Side-chain changes in a nanobody designed against uroporphyrin-III C-methyltransferase

A loop tryptophan, flanked by leucine and methionine and close to several charged residues, marked the site on the target, uroporphyrin-III C-methyltransferase. All structures and binding effects described here were computed, and none was measured.

Target sequence: MSMITIKRVYSDPEDADGFRVLVDRIWPRGMSKENAKLDLWMKDVAPSNELRKWFSHDPDKWDEFKTRYLKELEDKKELITHLKSLEYTNKTLTLIYSARDEKHNNAVVLRELLNKTLGD

Starting nanobody: QVQLQESGGGLVQPGGSLRLSCAASGFLFSYYSMSWVRQAPGKGLEVVSDIIGDDGDGYYADSVRGRFTISRDNAKNTLYLQMNSLKPEDTAVYYCAKPGSYSIRRGKYYRGPGTQVTVSS

The predicted pose of the binder on its target:
Amino acid sequence: MSMITIKRVYSDPEDADGFRVLVDRIWPRGMSKENAKLDLWMKDVAPSNELRKWFSHDPDKWDEFKTRYLKELEDKKELITHLKSLEYTNKTLTLIYSARDEKHNNAVVLRELLNKTLGD
Amino acid sequence: QVQLQESGGGLVQPGGSLRLSCAASGFLFSYYSMSWVRQAPGKGLEVVSDIIGDDGDGYYADSVRGRFTISRDNAKNTLYLQMNSLKPEDTAVYYCAKPGSYSIRRGKYYRGPGTQVTVSS
């Protein structure tokens, strides 16, 4: 009965979003903390600065980005477990991101990983 | 498990100052939005201020803007509220709050037992 969704930070917050987690390392440009309506900013689950700069939202690099980001996430199991717990306890967990490309971003990869992760 | 403990309340004259503290444990404190909420006698809960991240910038209710400052020390798992230029209408029990099953603004949250602030001559 729980779910994980993703939503751009610039889209209007809704009650249906449930627990809202920013998964970017850098605070979104032009977004006030009041208007973002975030419950949690988990910057350390975001791609490393090196990976983010290398990817630069280039769709031709998408498959390699996914592989490298999933590799980084192997070292973040505590954070992944925490996100899974938040999904269970809040019924809906919404991963918030700022990228313009809605199909090729870190939140997409993270949602796929979390959907494959069993809760403790 | 989540534990929140407020302190620093008391009796103070109008125009005075108090600093509230909230000791937090049992969760990844530095990542969470944290809030101060208050309940005046016979009134509902009012969100006083929110903070996310570790800078000093946060949300403030209009009734306290410019007088109260929220801050946090993530190394000590402690949330603070500096209250200056206190008025009798600031009299309330003040609670430290953490988002839970639903956001604090949707009425679902963890809080401590609160600390009483009384502003009276």

Numbering ran sequentially along each chain, not by an antibody scheme. Each mutant was made from and compared with the reference, the best design up to that point.

1. I52F and G100Y were made together. Binder Ile52, in CDR2, had rested against target Trp27, Lys33, Leu38, Leu40 and Trp41, while the Gly100 backbone in CDR3 hydrogen-bonded to target Asn90. Predicted binding was greatly reduced. No reliable complex was obtained, and the two enlargements could not be judged separately.

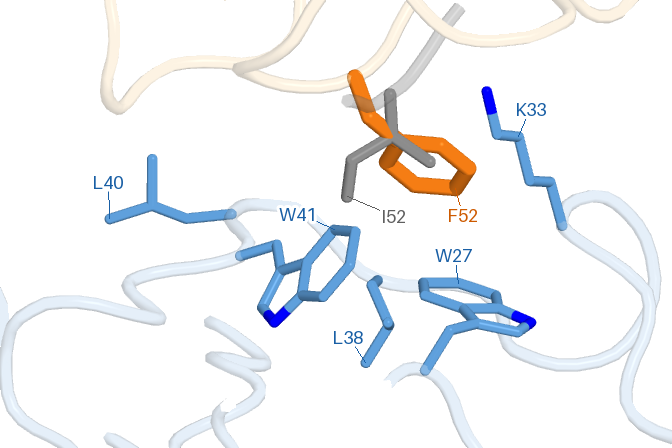
I52F is shown with the old side chain gray, the new one orange, and target Trp27, Leu38, Leu40 and Trp41 blue. Dashes in these pictures mark polar contacts in a single prediction; the text follows the consensus of the predictions, so the two can differ.

2. I52Y alone placed a phenol ring in the same largely hydrophobic patch. The mutant was far inferior by the score. Its placement was uncertain, possibly because the ring did not fit where isoleucine had.

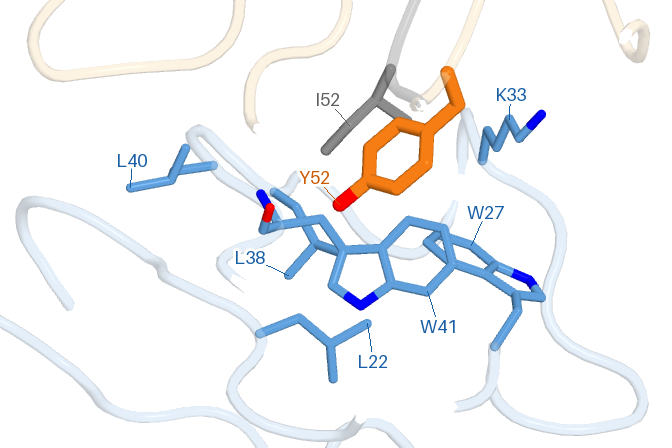
I52Y is shown with target Trp27, Leu38, Leu40 and Trp41.

3. I52F alone presented that patch with a ring lacking the hydroxyl. The predicted effect was strongly negative. Again no dependable complex emerged, suggesting a problem of size or shape rather than polarity.

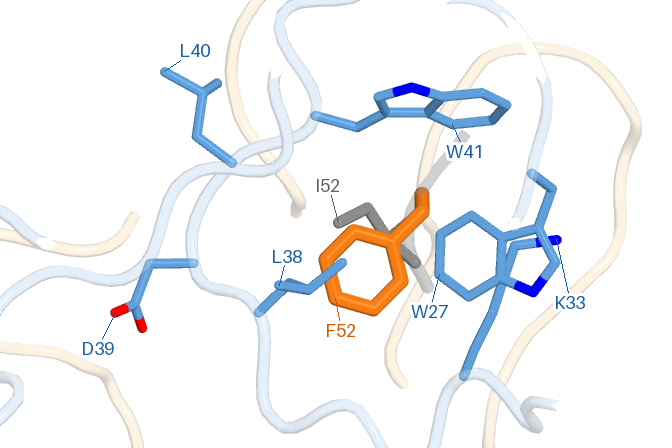
I52F is shown with target Trp27, Leu38, Leu40 and Trp41.

4. Y109F removed the hydroxyl from a CDR3 tyrosine that had no persistent target contact. Predicted binding improved, and the mutant became the reference. Phe109 made no lasting contact either, so the contacts did not explain the gain.

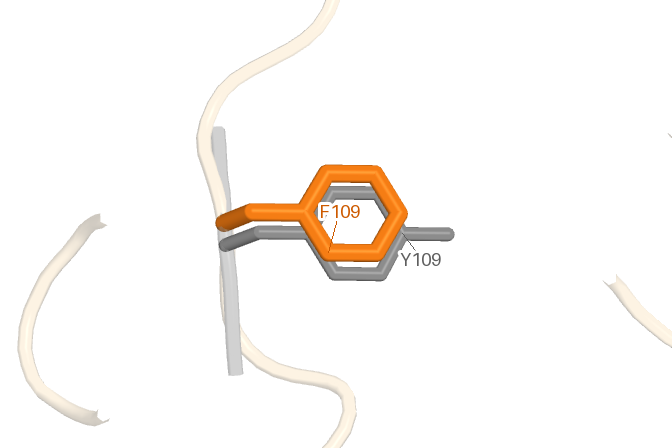
Y109F is shown with no target residue near enough to draw.

5. Y102R replaced a CDR3 tyrosine whose backbone hydrogen-bonded to target Asn90. Predicted binding was essentially unchanged, and the change was not kept. Arg102 only grazed Asn90, apparently finding no partner for its charge.

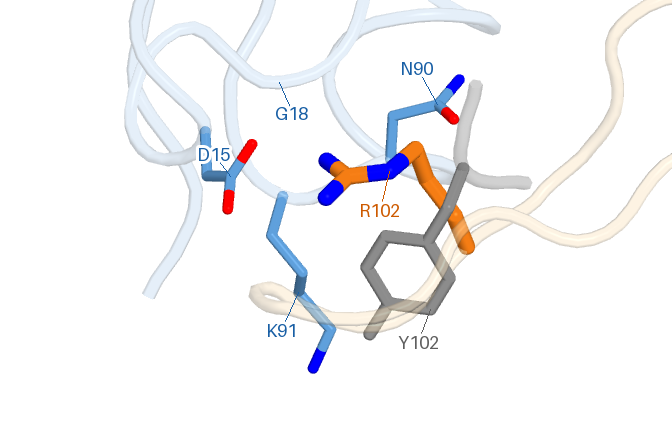
Y102R is shown with target Asp15, Gly18, Asn90 and Lys91.

6. S33R lengthened a CDR1 residue that lay against target Asp39 and shared a backbone hydrogen bond with it. This mutant was predicted to bind far better and became the reference. Arg33 kept those contacts and added a hydrogen bond to the target Leu38 backbone, while binder Asp54 gained a salt bridge with target Lys43. Arginine's reach probably helped secure the nanobody along the loop.

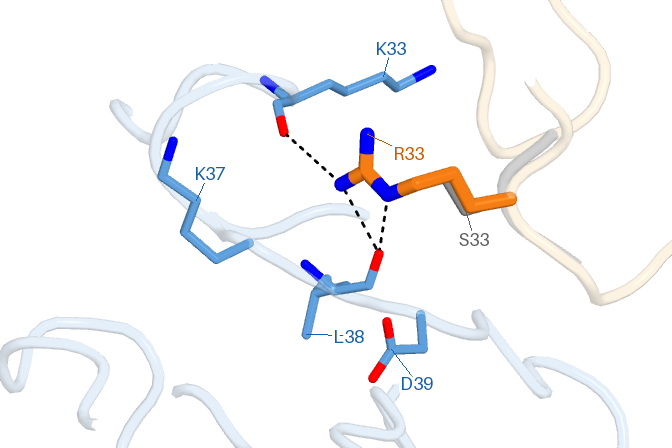
S33R is shown with target Lys33, Lys37, Leu38 and Asp39.

7. Y31I was combined with S101N. Binder Tyr31, in CDR1, had covered target Leu40, Trp41, Met42 and Leu79 and hydrogen-bonded to Asp44; binder Ser101 merely brushed target Thr89 and Asn90. The predicted effect was negative. Ile31 retained only Leu40 packing and a backbone bond to Trp41, and Asn101 remained peripheral. Losing the tyrosine probably outweighed a new hydrogen bond from binder Arg106 to the target Asp15 backbone, although neither change was isolated.

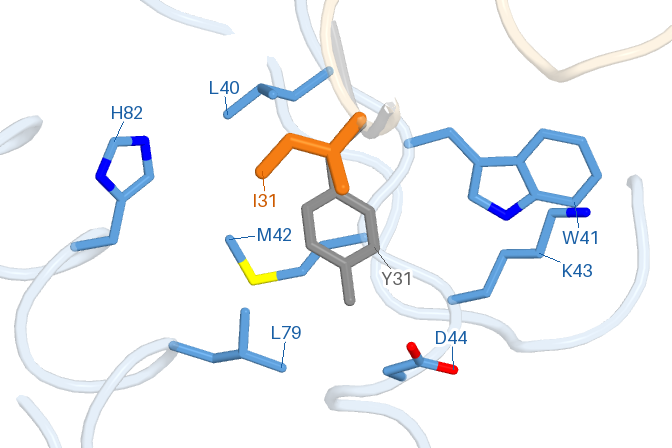
Y31I is shown with target Leu40, Trp41, Met42, Asp44 and Leu79.

8. R33I and Y59N replaced the arginine bonded to target Leu38 and Asp39 and a CDR2 tyrosine lying against target Glu34. The pair was inferior by the score. Asn59 still met Glu34 and Ile33 still held Asp39, but the Leu38 bond disappeared. That loss plausibly contributed, since an isoleucine side chain cannot donate hydrogen bonds.

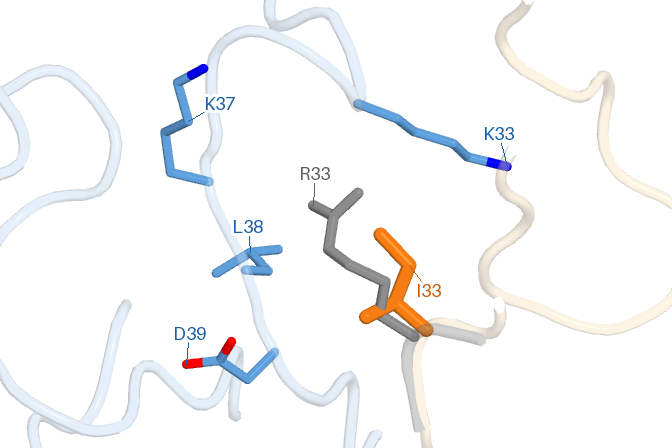
R33I is shown with target Lys33, Lys37, Leu38 and Asp39.

9. P99G and Y102R were paired in CDR3, where Pro99 had contacted target Phe19 and Asp39 and Tyr102 had skimmed target Asn90. Predicted binding improved, and both changes entered the reference. Gly99 made no stable contact, and binder Ile52 lost target Trp27. Arg102, however, formed a salt bridge with target Asp39, hydrogen-bonded to the Gly18 backbone and lay against Lys37 and Arg20, despite the latter's nearby positive charge. Because Y102R alone had been neutral, glycine may have freed the loop to place the arginine, though S33R had also been added since.

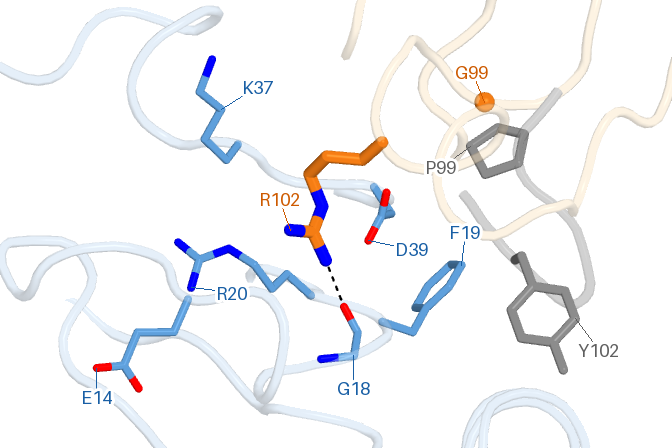
Y102R and P99G are shown with target Gly18, Phe19, Arg20, Lys37 and Asp39, the old binder laid onto the new pose.

10. I52F was repeated in this reference, where Ile52 touched target Lys33, Leu38, Leu40 and Trp41. The mutant was predicted to bind much worse. Phe52 kept those neighbors, reached Trp27 and made a backbone hydrogen bond to Lys33. The contacts did not account for the loss, though crowding was a possible cause.

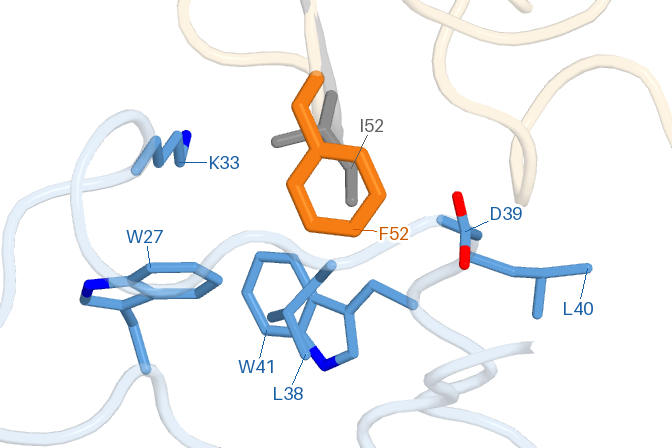
I52F is shown with target Trp27, Lys33, Leu38, Leu40 and Trp41.

11. I52L and D54S altered the same packed isoleucine and the aspartate paired with target Lys43. Predicted binding was reduced. Leu52 stayed in the hydrophobic patch, whereas Ser54 had no regular contact. The missing salt bridge, leucine's different branching or both could have been responsible.

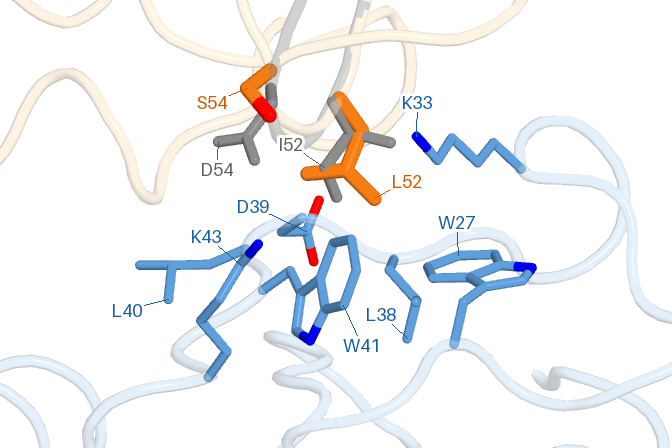
I52L and D54S are shown with target Trp27, Leu38, Leu40, Trp41 and Lys43.

12. Y32R replaced a CDR1 tyrosine that sat against target Phe19, Leu40 and His82 and hydrogen-bonded to the histidine. By the score, the mutant was far inferior. Arg32 kept Phe19 and Leu40 but lost His82, and binder Arg102 lost its packing against target Lys37. A flexible, charged chain was probably a poor substitute for a ring on this largely nonpolar surface.

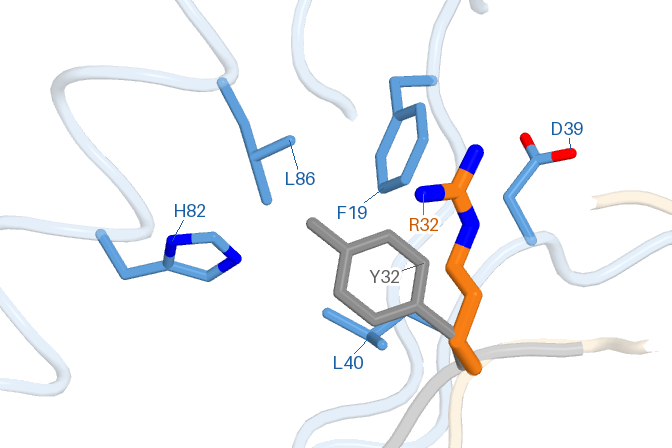
Y32R is shown with target Phe19, Leu40 and His82.

13. R33T shortened the arginine, which now hydrogen-bonded to the backbones of target Lys33 and Leu38. The change had a negative predicted effect. Thr33 bonded to the target Leu38 and Asp39 backbones but not to Lys33, suggesting that length mattered as well as polarity.

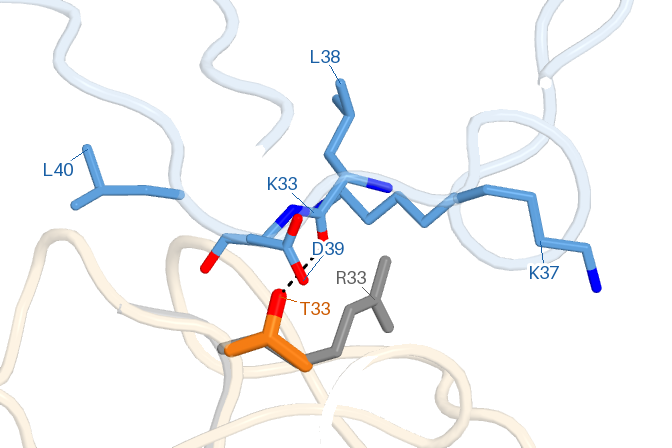
R33T is shown with target Lys33, Leu38 and Asp39.

14. I52W and D57Y put two aromatic residues into CDR2, where Ile52 had occupied the hydrophobic patch and Asp57 had lightly touched target Lys33. Predicted binding fell sharply. No trustworthy complex was found, consistent with the earlier rings at position 52, although D57Y may have contributed.

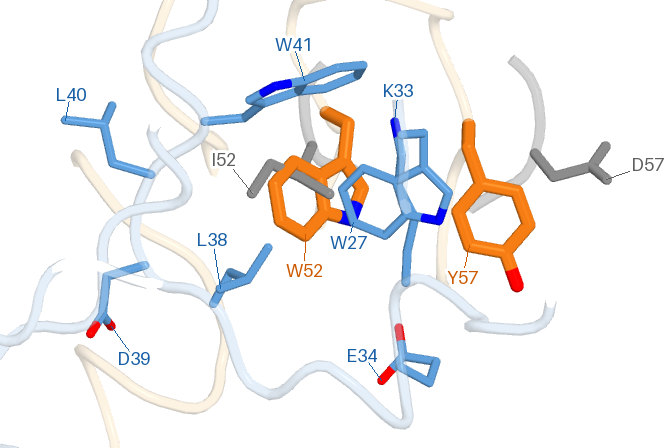
I52W and D57Y are shown with target Trp27, Lys33, Glu34, Leu38 and Trp41.

15. L28V trimmed a CDR1 leucine that leaned on target His82. The predicted effect was large and negative. Val28 had no sustained contact, and binder Tyr31 lost its packing against target Trp41. Valine was probably too short to brace this end of CDR1.

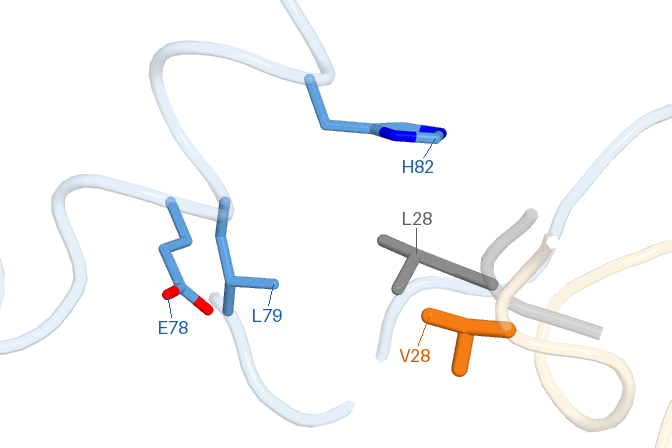
L28V is shown with target Glu78, Leu79 and His82.

16. L28F and Y32F changed both binder residues that touched target His82. This mutant was predicted to bind far worse. Phe28 spread over target Glu78, Leu79 and His82, while Phe32 kept the tyrosine's packing but lost its hydrogen bond. The absent hydroxyl or the added bulk at position 28 could have explained the decline.

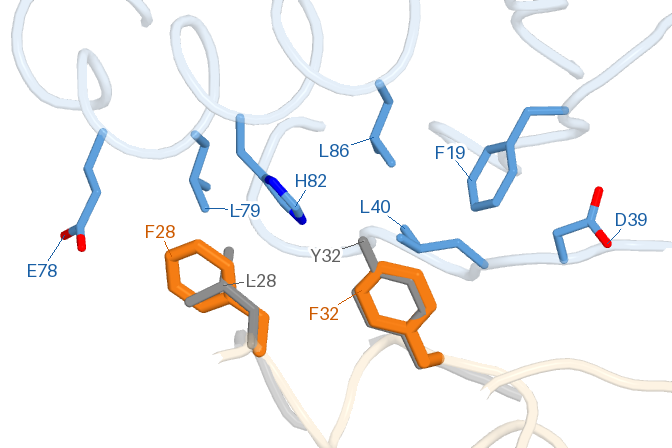
Y32F and L28F are shown with target Phe19, Leu40, Glu78, Leu79 and His82.

17. R33D and R102Y removed both binder arginines in contact with target Asp39. Predicted binding was greatly reduced. The complex could not be modelled with confidence. Placing a carboxylate near Asp39 while removing its salt-bridge partner probably spoiled the charge match.

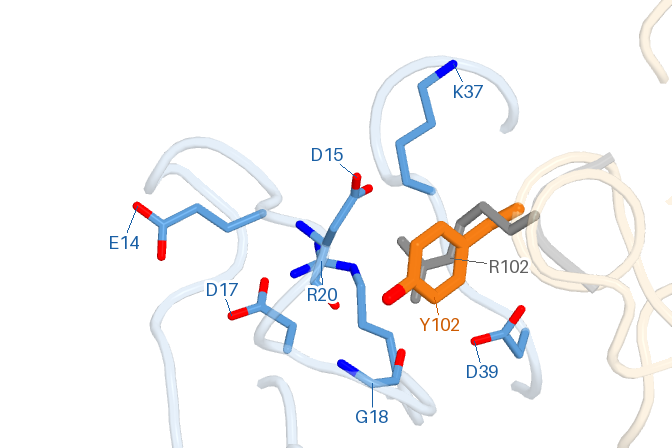
R102Y is shown with target Gly18, Arg20, Lys37 and Asp39, the mutant laid onto the earlier design's pose.

18. R33Y substituted a ring for the arginine bonded to the target backbone at Lys33, Leu38 and Asp39. The result was far inferior by the score. Tyr33 kept the Lys33 bond but only rested against Leu38 and Asp39, and binder Ile52 lost target Leu38 and Leu40. The rigid ring appeared to disturb the backbone pairing and the packing beside it.

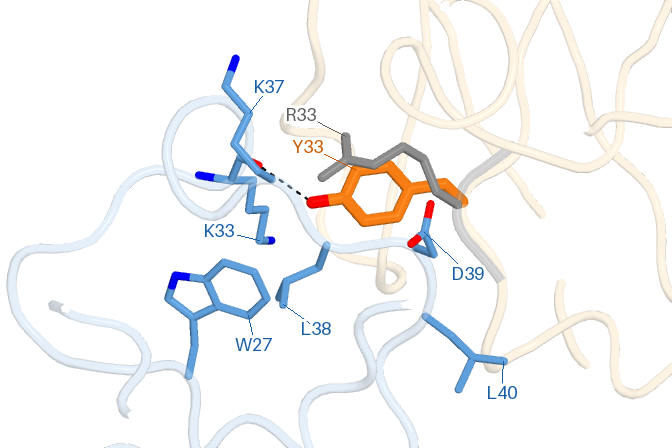
R33Y is shown with target Lys33, Leu38, Asp39 and Leu40.

Mutant 9 was the best design overall. It carried S33R, P99G, Y102R and Y109F, had a confidently modelled interface and was predicted to bind far better than the starting nanobody.

Final nanobody: QVQLQESGGGLVQPGGSLRLSCAASGFLFSYYRMSWVRQAPGKGLEVVSDIIGDDGDGYYADSVRGRFTISRDNAKNTLYLQMNSLKPEDTAVYYCAKGGSRSIRRGKFYRGPGTQVTVSS

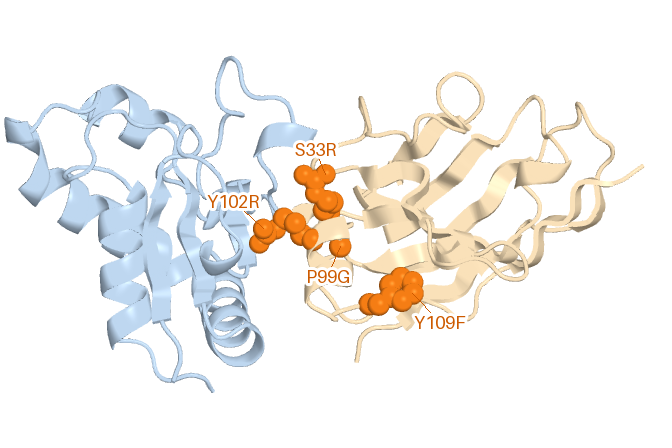
The final complex is shown with the target pale blue, the binder pale orange and the side chains that differ from the start as orange spheres.

The predictions favored a binder whose CDR1 backbone paired with target Asp39 and Trp41, supported by a leucine at binder position 28 and tyrosines at 31 and 32 that both packed and hydrogen-bonded. At position 33 they preferred arginine, a long, flexible donor to the target backbone, and at 52 a compact isoleucine. The favored design also matched binder Asp54 with target Lys43 and binder Arg102, accompanied by Gly99, with target Asp39; binder Phe109 helped without steady contact. The predictions argued against aromatic rings at 33 or 52, shorter side chains at 28 or 33 and arginine at 32. Less certainly, because the evidence came from paired changes, they also disfavored losing the Tyr31 ring, the Tyr32 hydroxyl or either salt bridge.